Client: The target is an SRPBCC family protein from Nitriliruptor sp.

Target sequence: MPTVSSSIEIAAPEEPVWDLESDPRRYPEWVVATDRMLDVPSDALRHGATYREYGGVAPFKSESEWLVTVFEPHRRQVHLGDDGTVELELTIEIEPIDGGSRLTHTLEARPRGLLGALLRLMWPLIVSRRLQRSNDQTVANAKRLVESGST

Starting binder sequence: DYLEEFDRRFARIPGLNLSAARRRRIGRRFAESYEQSYGRPLEDLTPEELAEIYFDLDAMEEAVRRVLAQ

Predicted complex (target, then binder):
């Protein structure tokens, strides 16, 4: 249940979309829920890479640690995040389509412990709508960056 | 004032054992989160943006009351 998913069609092949998704130094430029990077690799992401960031959807912002658990070039990445209270799973999928690529971000949130009941009550009122809006804008931002830079 | 309203509401929830200092610290953290997302101080928000923040406060209060009442 605590899952949001956003898709968008980008007029570009998979490679520039993948390159953008794999460069965490640029996340604050286009990922709405990433305010700033705290620890970031100097190279592009790979399987097993880690990074730390500060972000979220207000009023729930935090520092989080992320681990890349799936890294299938030009097709799929999975990032597992943890801020001490919520486990997050971000699935990034790129699919070739006629005339370009389809980018999908799926975010699943798994609240821990005593806060789980609180977040479950707030989920339908605030959190899911805000996460969905953030996720939608993020893939739209990716589209704009890739399409403007691909020429 | 968001901070004053946050403190007032959460001080009145039965069974919520937060000191005044902790309530103020949590309220400041929430206020800062909103300022970061909007990119402006709370006093500069539009009526629509303020309505969103106070809607959240209503929902948080209700959720806490329900959790503590079970």
């Amino acid at each position: 249940m605590p899952t949001v998913s956003s898709s968008i069609e980008i007029a570009a092949p998979e490679e520039p979309v993948w390159d953008l998704e794999s460069d965490p130094r640029r996340y604050p430029e286009w990922v709405v829920a990433t305010d700033r990077m705290l620890d970031v690799p100097s190279d592009a992401l790979r399987h097993g890479a880690t990074y730390r960031e500060y972000g979220g959807v207000a009023p729930f912002k935090s520092e989080s640690e992320w681990l890349v658990t799936v890294f299938e070039p030009h097709r799929r990445q999975v990032h597992l995040g943890d801020d001490g209270t919520v486990e997050l799973e971000l699935t990034i999928e790129i699919e070739p389509i006629d005339g370009g690529s389809r980018l999908t971000h799926t975010l699943e949130a798994r609240p821990r412990g005593l806060l789980g009941a609180l977040l479950r009550l707030m989920w339908p009122l605030i959190v899911s709508r805000r996460l969905q809006r953030s996720n939608d804008q993020t893939v739209a931002n990716a589209k704009r960056l890739v399409e403007s830079g691909s020429t | 004032d968001y901070l004053e309203e946050f403190d007032r509401r959460f001080a009145r929830i039965p069974g919520l054992n937060l000191s005044a200092a902790r309530r103020r610290r949590i309220g400041r953290r929430f206020a800062e989160s909103y300022e970061q997302s909007y990119g402006r101080p709370l006093e500069d928000l539009t009526p629509e943006e303020l309505a969103e923040i106070y809607f959240d406060l209503d929902a948080m209060e209700e959720a806490v009351r329900r959790v503590l009442a079970q």

Consultant: Every structure and binding effect discussed here is a computed prediction rather than a measurement.

Client: The first trial is p.Ala21Glu, in the binder's second helix, where the alanine makes no lasting contact with the target. What happens?

Consultant: Predicted binding is essentially unchanged, so the starting design remains the baseline. Glutamate finds no steady partner either, which probably explains why the added charge matters so little.

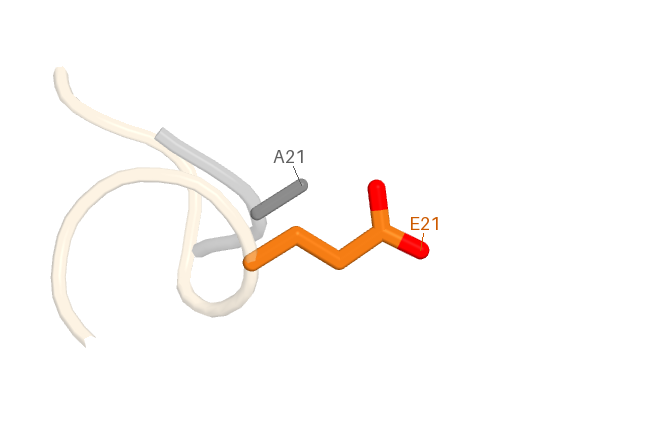
The p.Ala21Glu site has no target residue close enough to draw; close-ups show the old side chain in gray, the new in orange and target residues in blue. Throughout, dashed lines are the polar contacts of just the one model drawn; the description keeps to bonds found in a majority of the models.

Client: What about p.Ser37Met with p.Met60Phe? Ser37, in the second helix, hydrogen-bonds to target Lys61, and Met60, in the third, rests against target Met122.

Consultant: The pair is strongly disfavored by the calculation and is dropped. No reliable binding arrangement emerges. Losing the serine's hydrogen bond or replacing flexible methionine with a rigid ring could be responsible, but the effects cannot be separated.

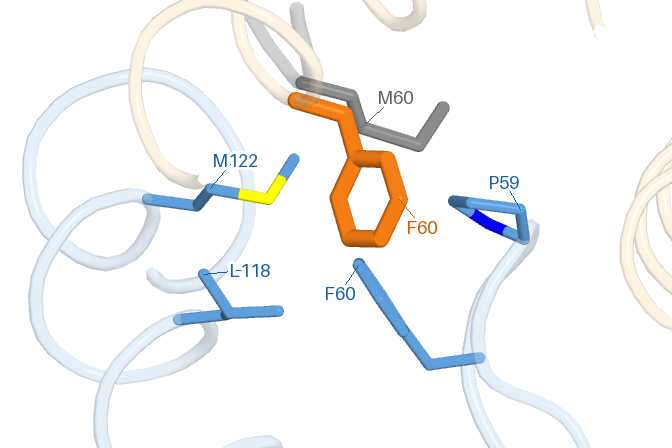
The binder's p.Met60Phe edit is shown with target Pro59, Phe60, Leu118 and Met122.

Client: Binder Tyr34 lies against the target's loop residues Ala58 and Pro59. How does p.Tyr34Phe fare?

Consultant: It gives a poorer predicted binder, and tyrosine stays. Phenylalanine keeps those contacts, but binder Gln36 loses its hydrogen bond to target Tyr54, and binder Glu52 its salt bridge to target Arg130. The hydroxyl may help position the binder, though the local contacts do not show how.

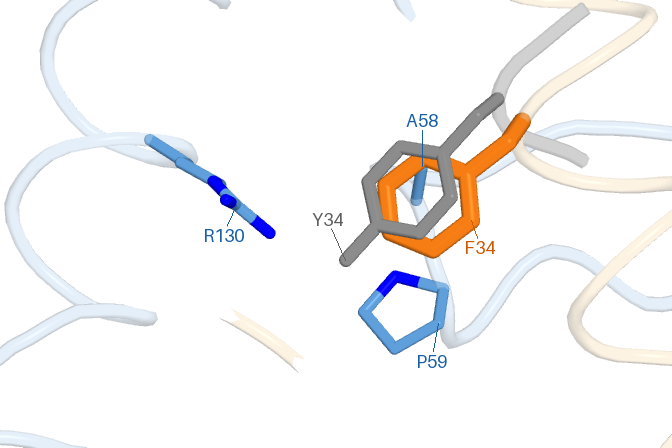
Target Ala58, Pro59 and Arg130 accompany p.Tyr34Phe.

Client: And p.Ser37Pro, replacing the serine that hydrogen-bonds to target Lys61?

Consultant: That is predicted to destabilize the complex, so the baseline stands. Proline touches Lys61 without the hydrogen bond. Binder Gln36 loses its hold on target Tyr54 and Lys61, and binder Glu52 its salt bridge to target Arg133. Gains elsewhere, including a salt bridge from binder Arg29 to target Asp83, do not compensate. Proline may distort this stretch of helix.

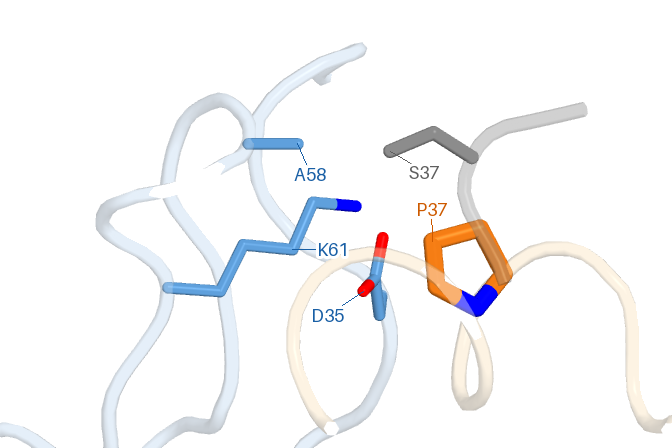
The p.Ser37Pro edit appears with target Asp35, Ala58 and Lys61.

Client: In the binder's third helix, Ala59 touches Ile126 on a target helix. What does p.Ala59Ile do?

Consultant: The calculation favors it, and it becomes the baseline. Isoleucine reaches target Leu125, while binder Phe30 gains contact with target Phe60 and binder Ser33 bonds to the backbone of target Lys61. The larger hydrophobic side chain probably covers the greasy helix better, outweighing lost polar links from binder Gln36, Ser37 and Glu52.

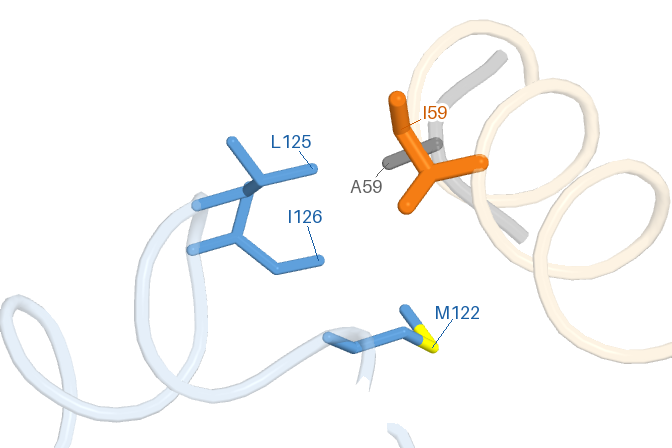
Target Met122, Leu125 and Ile126 are drawn around p.Ala59Ile.

Client: Next comes p.Ser37Leu with p.Ala63Met. Ser37 now only grazes target Ala58 and Lys61, and Ala63, in the third helix, sits against target Leu121.

Consultant: This is a much poorer predicted binder, and neither edit is kept. Its placement is too uncertain for contacts to be read. Both edits enlarge small residues at the interface, so crowding at either site is plausible.

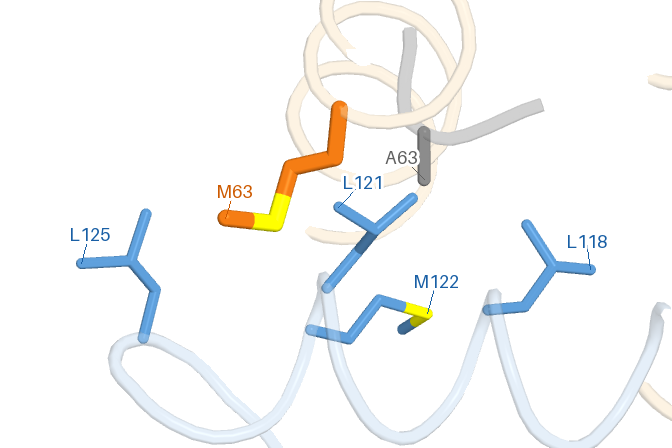
The p.Ala63Met edit is seen with target Leu118, Leu121, Met122 and Leu125.

Client: Binder Gln36 touches target Asp35, Tyr54 and Lys61 and hydrogen-bonds to target Arg36. What of p.Gln36His?

Consultant: It is predicted to stabilize the complex and joins isoleucine 59 in the baseline. Histidine retains Tyr54 and Lys61, though not the other partners, and binder Ser33 gains a hydrogen bond to the backbone of target Phe60. A flat, polar ring may sit well against tyrosine and lysine, helping the helix settle on the loop.

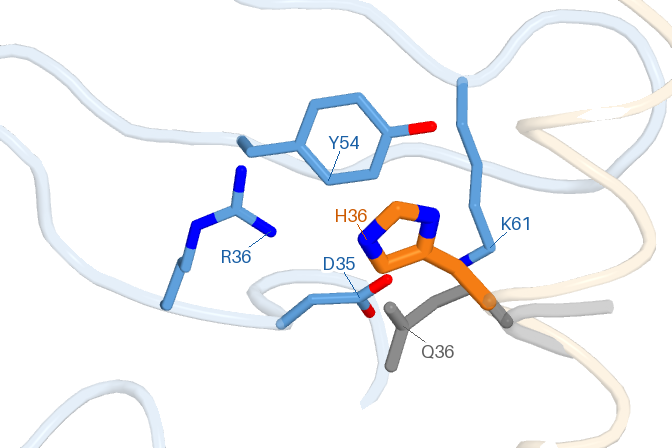
Target Asp35, Arg36, Tyr54 and Lys61 are shown with the binder's p.Gln36His.

Client: Does p.Glu32Ser matter? The glutamate, in the second helix, just brushes target Tyr54.

Consultant: The calculation is indifferent, and the edit is not adopted. Serine is equally distant. Binder Arg29 gains a hydrogen bond to the target's backbone while binder Ser33 loses one, perhaps an even trade.

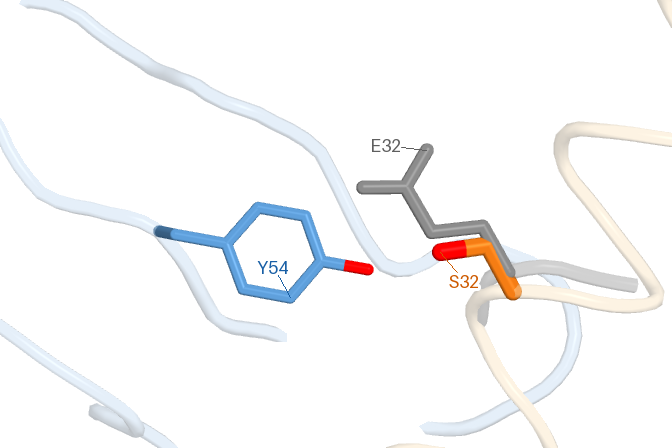
The p.Glu32Ser edit is drawn beside target Tyr54.

Client: Consider p.Leu18Ile with p.Leu68Val. Leu18, in a binder loop, touches target Leu114, while Leu68, in the third helix, has no regular target partner.

Consultant: Predicted binding stays about level, and the baseline holds. Isoleucine keeps Leu114, and valine stays clear of the target. Binder Arg22 and Met60 pick up target Leu114 and Pro59, respectively, without evident benefit. Both swaps preserve hydrophobic character, which probably makes them easy to accommodate.

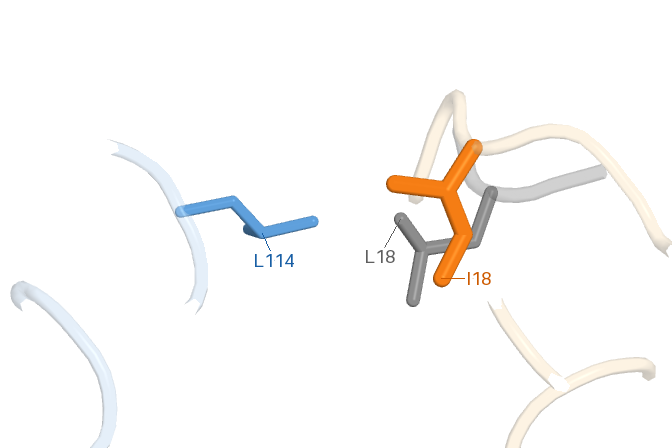
Target Leu114 is shown with p.Leu18Ile.

Client: How about p.Phe30Tyr with p.Ser33Ala, both in the second helix? Phe30 nestles among target Pro59, Phe60, Leu115 and Leu118. Ser33 touches target Pro59 and Lys61 and hydrogen-bonds to the backbone from Pro59 to Lys61.

Consultant: Together they are predicted to destabilize the complex greatly, and are discarded. The binder shifts: Tyr30 retains only Pro59, Ala33 touches the loop without hydrogen bonds, and Arg29 loses its salt bridge to target Asp83. Putting a hydroxyl into a hydrophobic site and removing one that grips the backbone could each be costly.

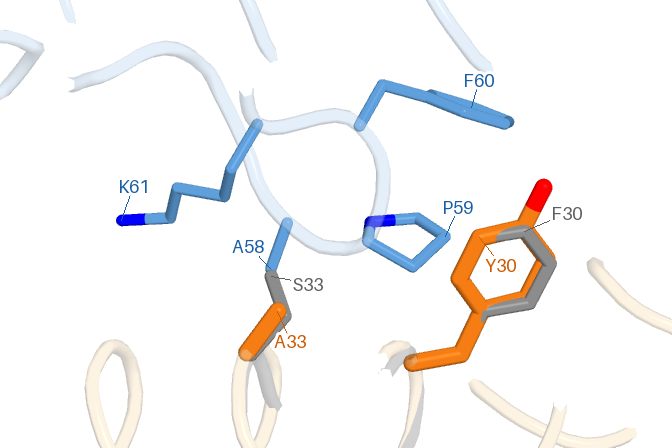
With the old binder laid onto the new pose, p.Ser33Ala and p.Phe30Tyr appear with target Ala58, Pro59, Phe60 and Lys61.

Client: Then p.Phe30Leu with p.Ala63Phe? Phe30 occupies that hydrophobic site, and Ala63 now only skims target Leu121.

Consultant: The calculation heavily disfavors the combination, so it is set aside. It yields no trustworthy model of the complex. Leucine may underfill one site, or phenylalanine overfill the other.

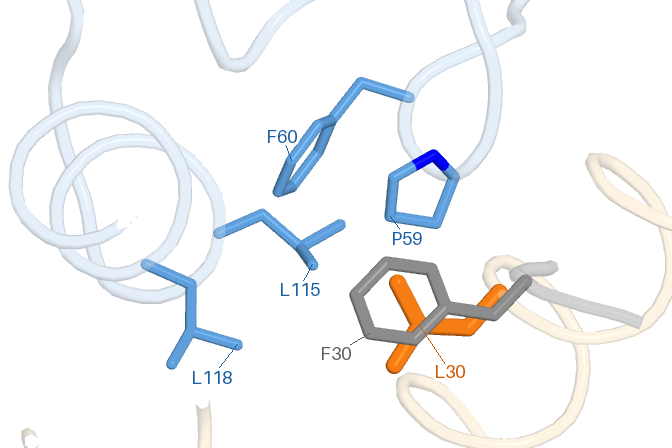
Target Pro59, Phe60, Leu115 and Leu118 surround p.Phe30Leu.

Client: What does p.Phe30Met do alone, replacing the ring that spans the target's Pro59 loop and Leu115 helix?

Consultant: The result is a poorer predicted binder, and phenylalanine stays. Methionine reaches target Pro59 and Phe60 but neither leucine. Binder Arg29 loses its salt bridge and Ser33 a backbone hydrogen bond. Hydrophobicity alone seems insufficient without the ring's breadth.

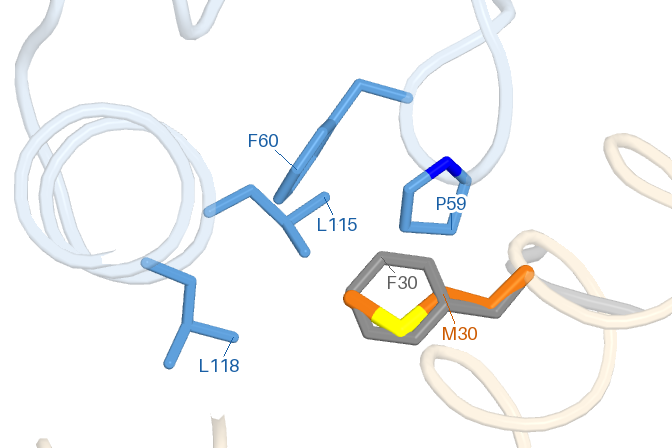
The p.Phe30Met edit is shown with target Pro59, Phe60, Leu115 and Leu118.

Client: And p.Phe30Val, at the same position between the target's loop and leucines?

Consultant: Valine is disfavored by the calculation and not kept. It scarcely reaches target Pro59, and binder Leu18 and Arg29 lose their target contacts. Binder Val64 meets target Leu118, among other gains, but the short side chain at 30 presumably leaves too much space empty.

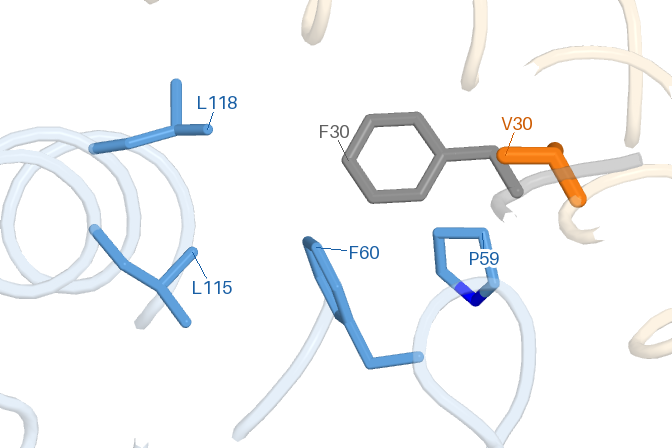
Target Pro59, Phe60, Leu115 and Leu118 frame p.Phe30Val.

Client: Another trial pairs p.Tyr34Ile with p.Ser37Ile. Tyr34 rests on target Ala58 and Pro59, and Ser37 lightly touches target Ala58 and Lys61.

Consultant: This makes a far poorer predicted binder, leaving the baseline unchanged. No dependable docking arrangement appears. Isoleucine lacks tyrosine's flat surface and is bulkier than serine, and its branching near the backbone can strain a helix. Either edit could be responsible.

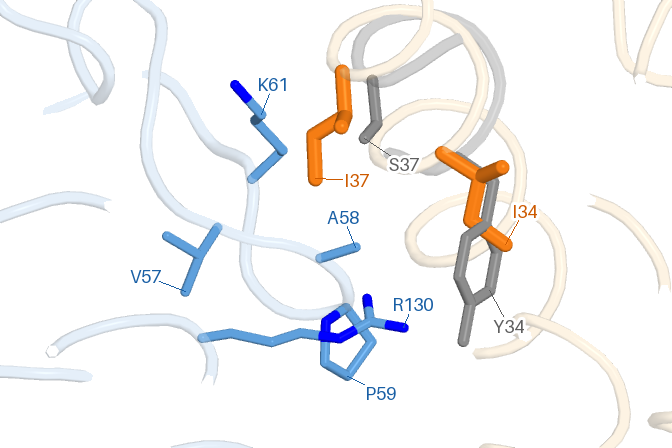
The edits p.Ser37Ile and p.Tyr34Ile appear with target Val57, Ala58, Pro59, Lys61 and Arg130.

Client: What about p.Leu18Ile by itself, where the leucine meets target Leu114?

Consultant: It is neutral in the calculation, and leucine is retained. Isoleucine keeps the contact, binder Arg22 also reaches Leu114, and binder Ser33 loses its bond to the backbone of target Phe60. This site appears to accept either hydrophobic shape.

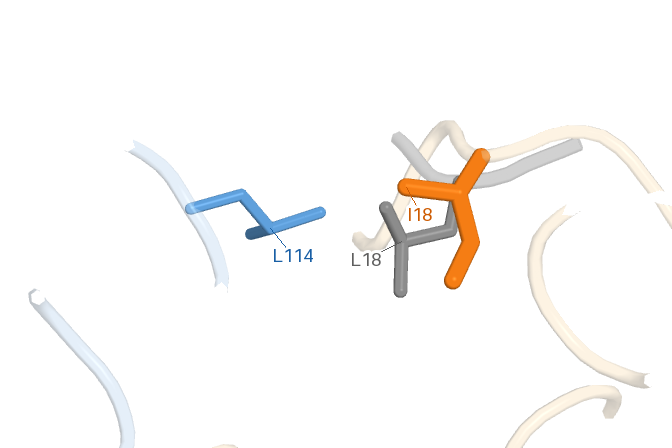
The lone p.Leu18Ile edit is drawn with target Leu114.

Client: Now p.Arg29Val with p.Ser33Asn. Arg29, in the second helix, forms a salt bridge with target Asp83 and leans on target Leu115. Ser33 hydrogen-bonds to the target loop's backbone.

Consultant: These edits are predicted to destabilize the complex and are not carried forward. The binder moves, and Val29 has no stable contact. Asn33 bonds to target Tyr54 and the Pro59 backbone, but no longer to Phe60 or Lys61, while binder Phe30 loses target Leu115 and Leu118. The missing charge or the longer residue at 33 might cause the displacement.

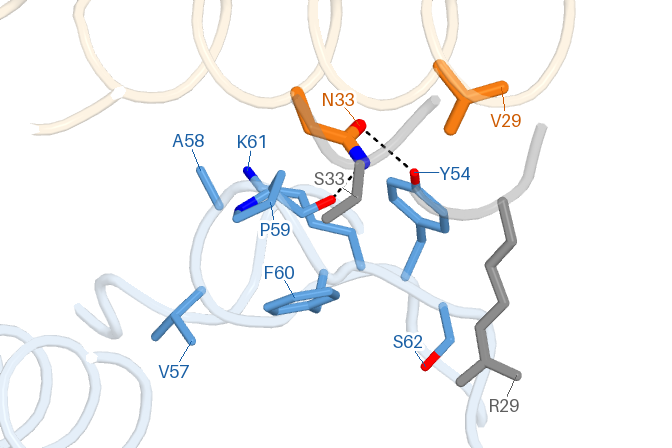
Target Tyr54, Val57, Ala58, Pro59, Phe60, Lys61 and Ser62 are drawn with p.Ser33Asn and p.Arg29Val.

Client: And p.Arg29Gly with p.Ser33Phe, replacing the same partners of target Asp83 and the loop backbone?

Consultant: They are sharply disfavored by the calculation, and the baseline stays. The binder's position becomes unreliable. Glycine cannot form the salt bridge and tends to loosen helices, while phenylalanine lacks serine's hydroxyl and needs much more room. Their shares are unknown.

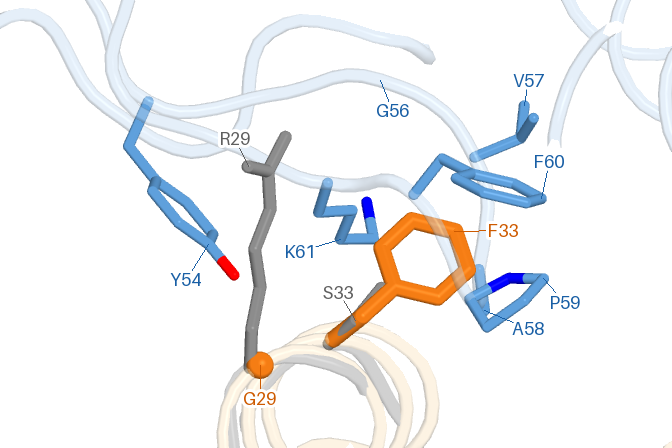
With the variant laid onto the earlier design's pose, p.Ser33Phe and p.Arg29Gly appear with target Tyr54, Gly56, Val57, Ala58, Pro59, Phe60 and Lys61.

Client: Binder Asp56, in the third helix, touches target Ile126 and forms a salt bridge with target Arg130. How does p.Asp56Tyr fare?

Consultant: It is predicted to destabilize the complex severely, so aspartate stays. No credible bound structure results. Tyrosine probably both forfeits the attraction to Arg130 and crowds the target helix.

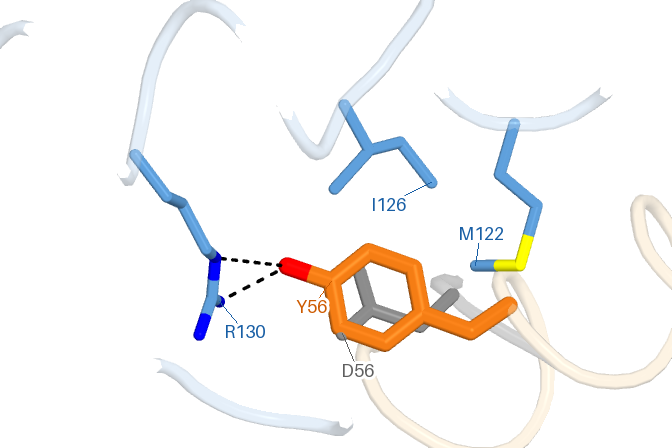
Target Met122, Ile126 and Arg130 accompany p.Asp56Tyr.

Client: What happens with p.Glu32Phe and p.Ile59Phe? Glu32 makes only glancing contact with target Tyr54, and Ile59 lies against target Leu125 and Ile126.

Consultant: The pair gives a better predicted binder and becomes the baseline. Phe32 settles against Tyr54, while Phe59 adds target Met122 to the isoleucine's partners. Binder Phe55 gains target Ile126, and binder Asp56 moves from Ile126 to Met122. Both rings plausibly bury more hydrophobic surface, but neither can be credited separately.

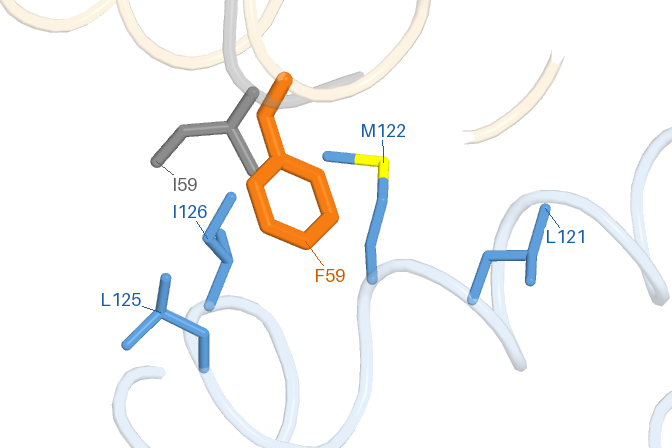
The p.Ile59Phe edit is shown with target Leu121, Met122, Leu125 and Ile126.

Client: Which design is best overall?

Consultant: That one, carrying p.Glu32Phe, p.Gln36His and p.Ala59Phe relative to the start. It is a far better predicted binder than the starting design, and its interface is modelled with confidence.

Final sequence: DYLEEFDRRFARIPGLNLSAARRRRIGRRFAFSYEHSYGRPLEDLTPEELAEIYFDLDFMEEAVRRVLAQ

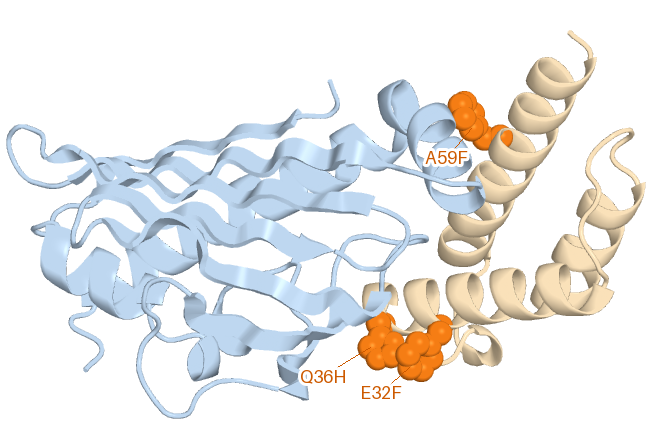
The final complex shows the target in pale blue, the binder in pale orange and side chains that differ from the start as orange spheres.

Client: So what does this target want from a binder?

Consultant: The predictions favor a grip on the target's Ala58 to Lys61 loop together with hydrophobic cover of the helical surface from Leu114 to Ile126. On the binder's second helix, they favor Phe30 bridging those regions, a small hydrogen-bonding Ser33 against the loop backbone, Tyr34 beside it and His36 against target Tyr54 and Lys61. On the third, they favor a large hydrophobic residue at 59. Isoleucine helps alone, and phenylalanine does better in combination with Phe32.

Around this core, they favor keeping charge pairs: binder Arg29 with target Asp83, and binder Asp56 and Glu52 with target Arg130. Only Asp56 among these is edited alone. The substitutions tried at binder positions 18, 21 and 68 make little difference.

The predictions argue against shrinking Phe30, removing Tyr34's hydroxyl, proline at 37 and tyrosine at 56. They also discourage replacing Ser33, a ring at 60 and bulk at 37 or 63, though that evidence comes only from paired edits.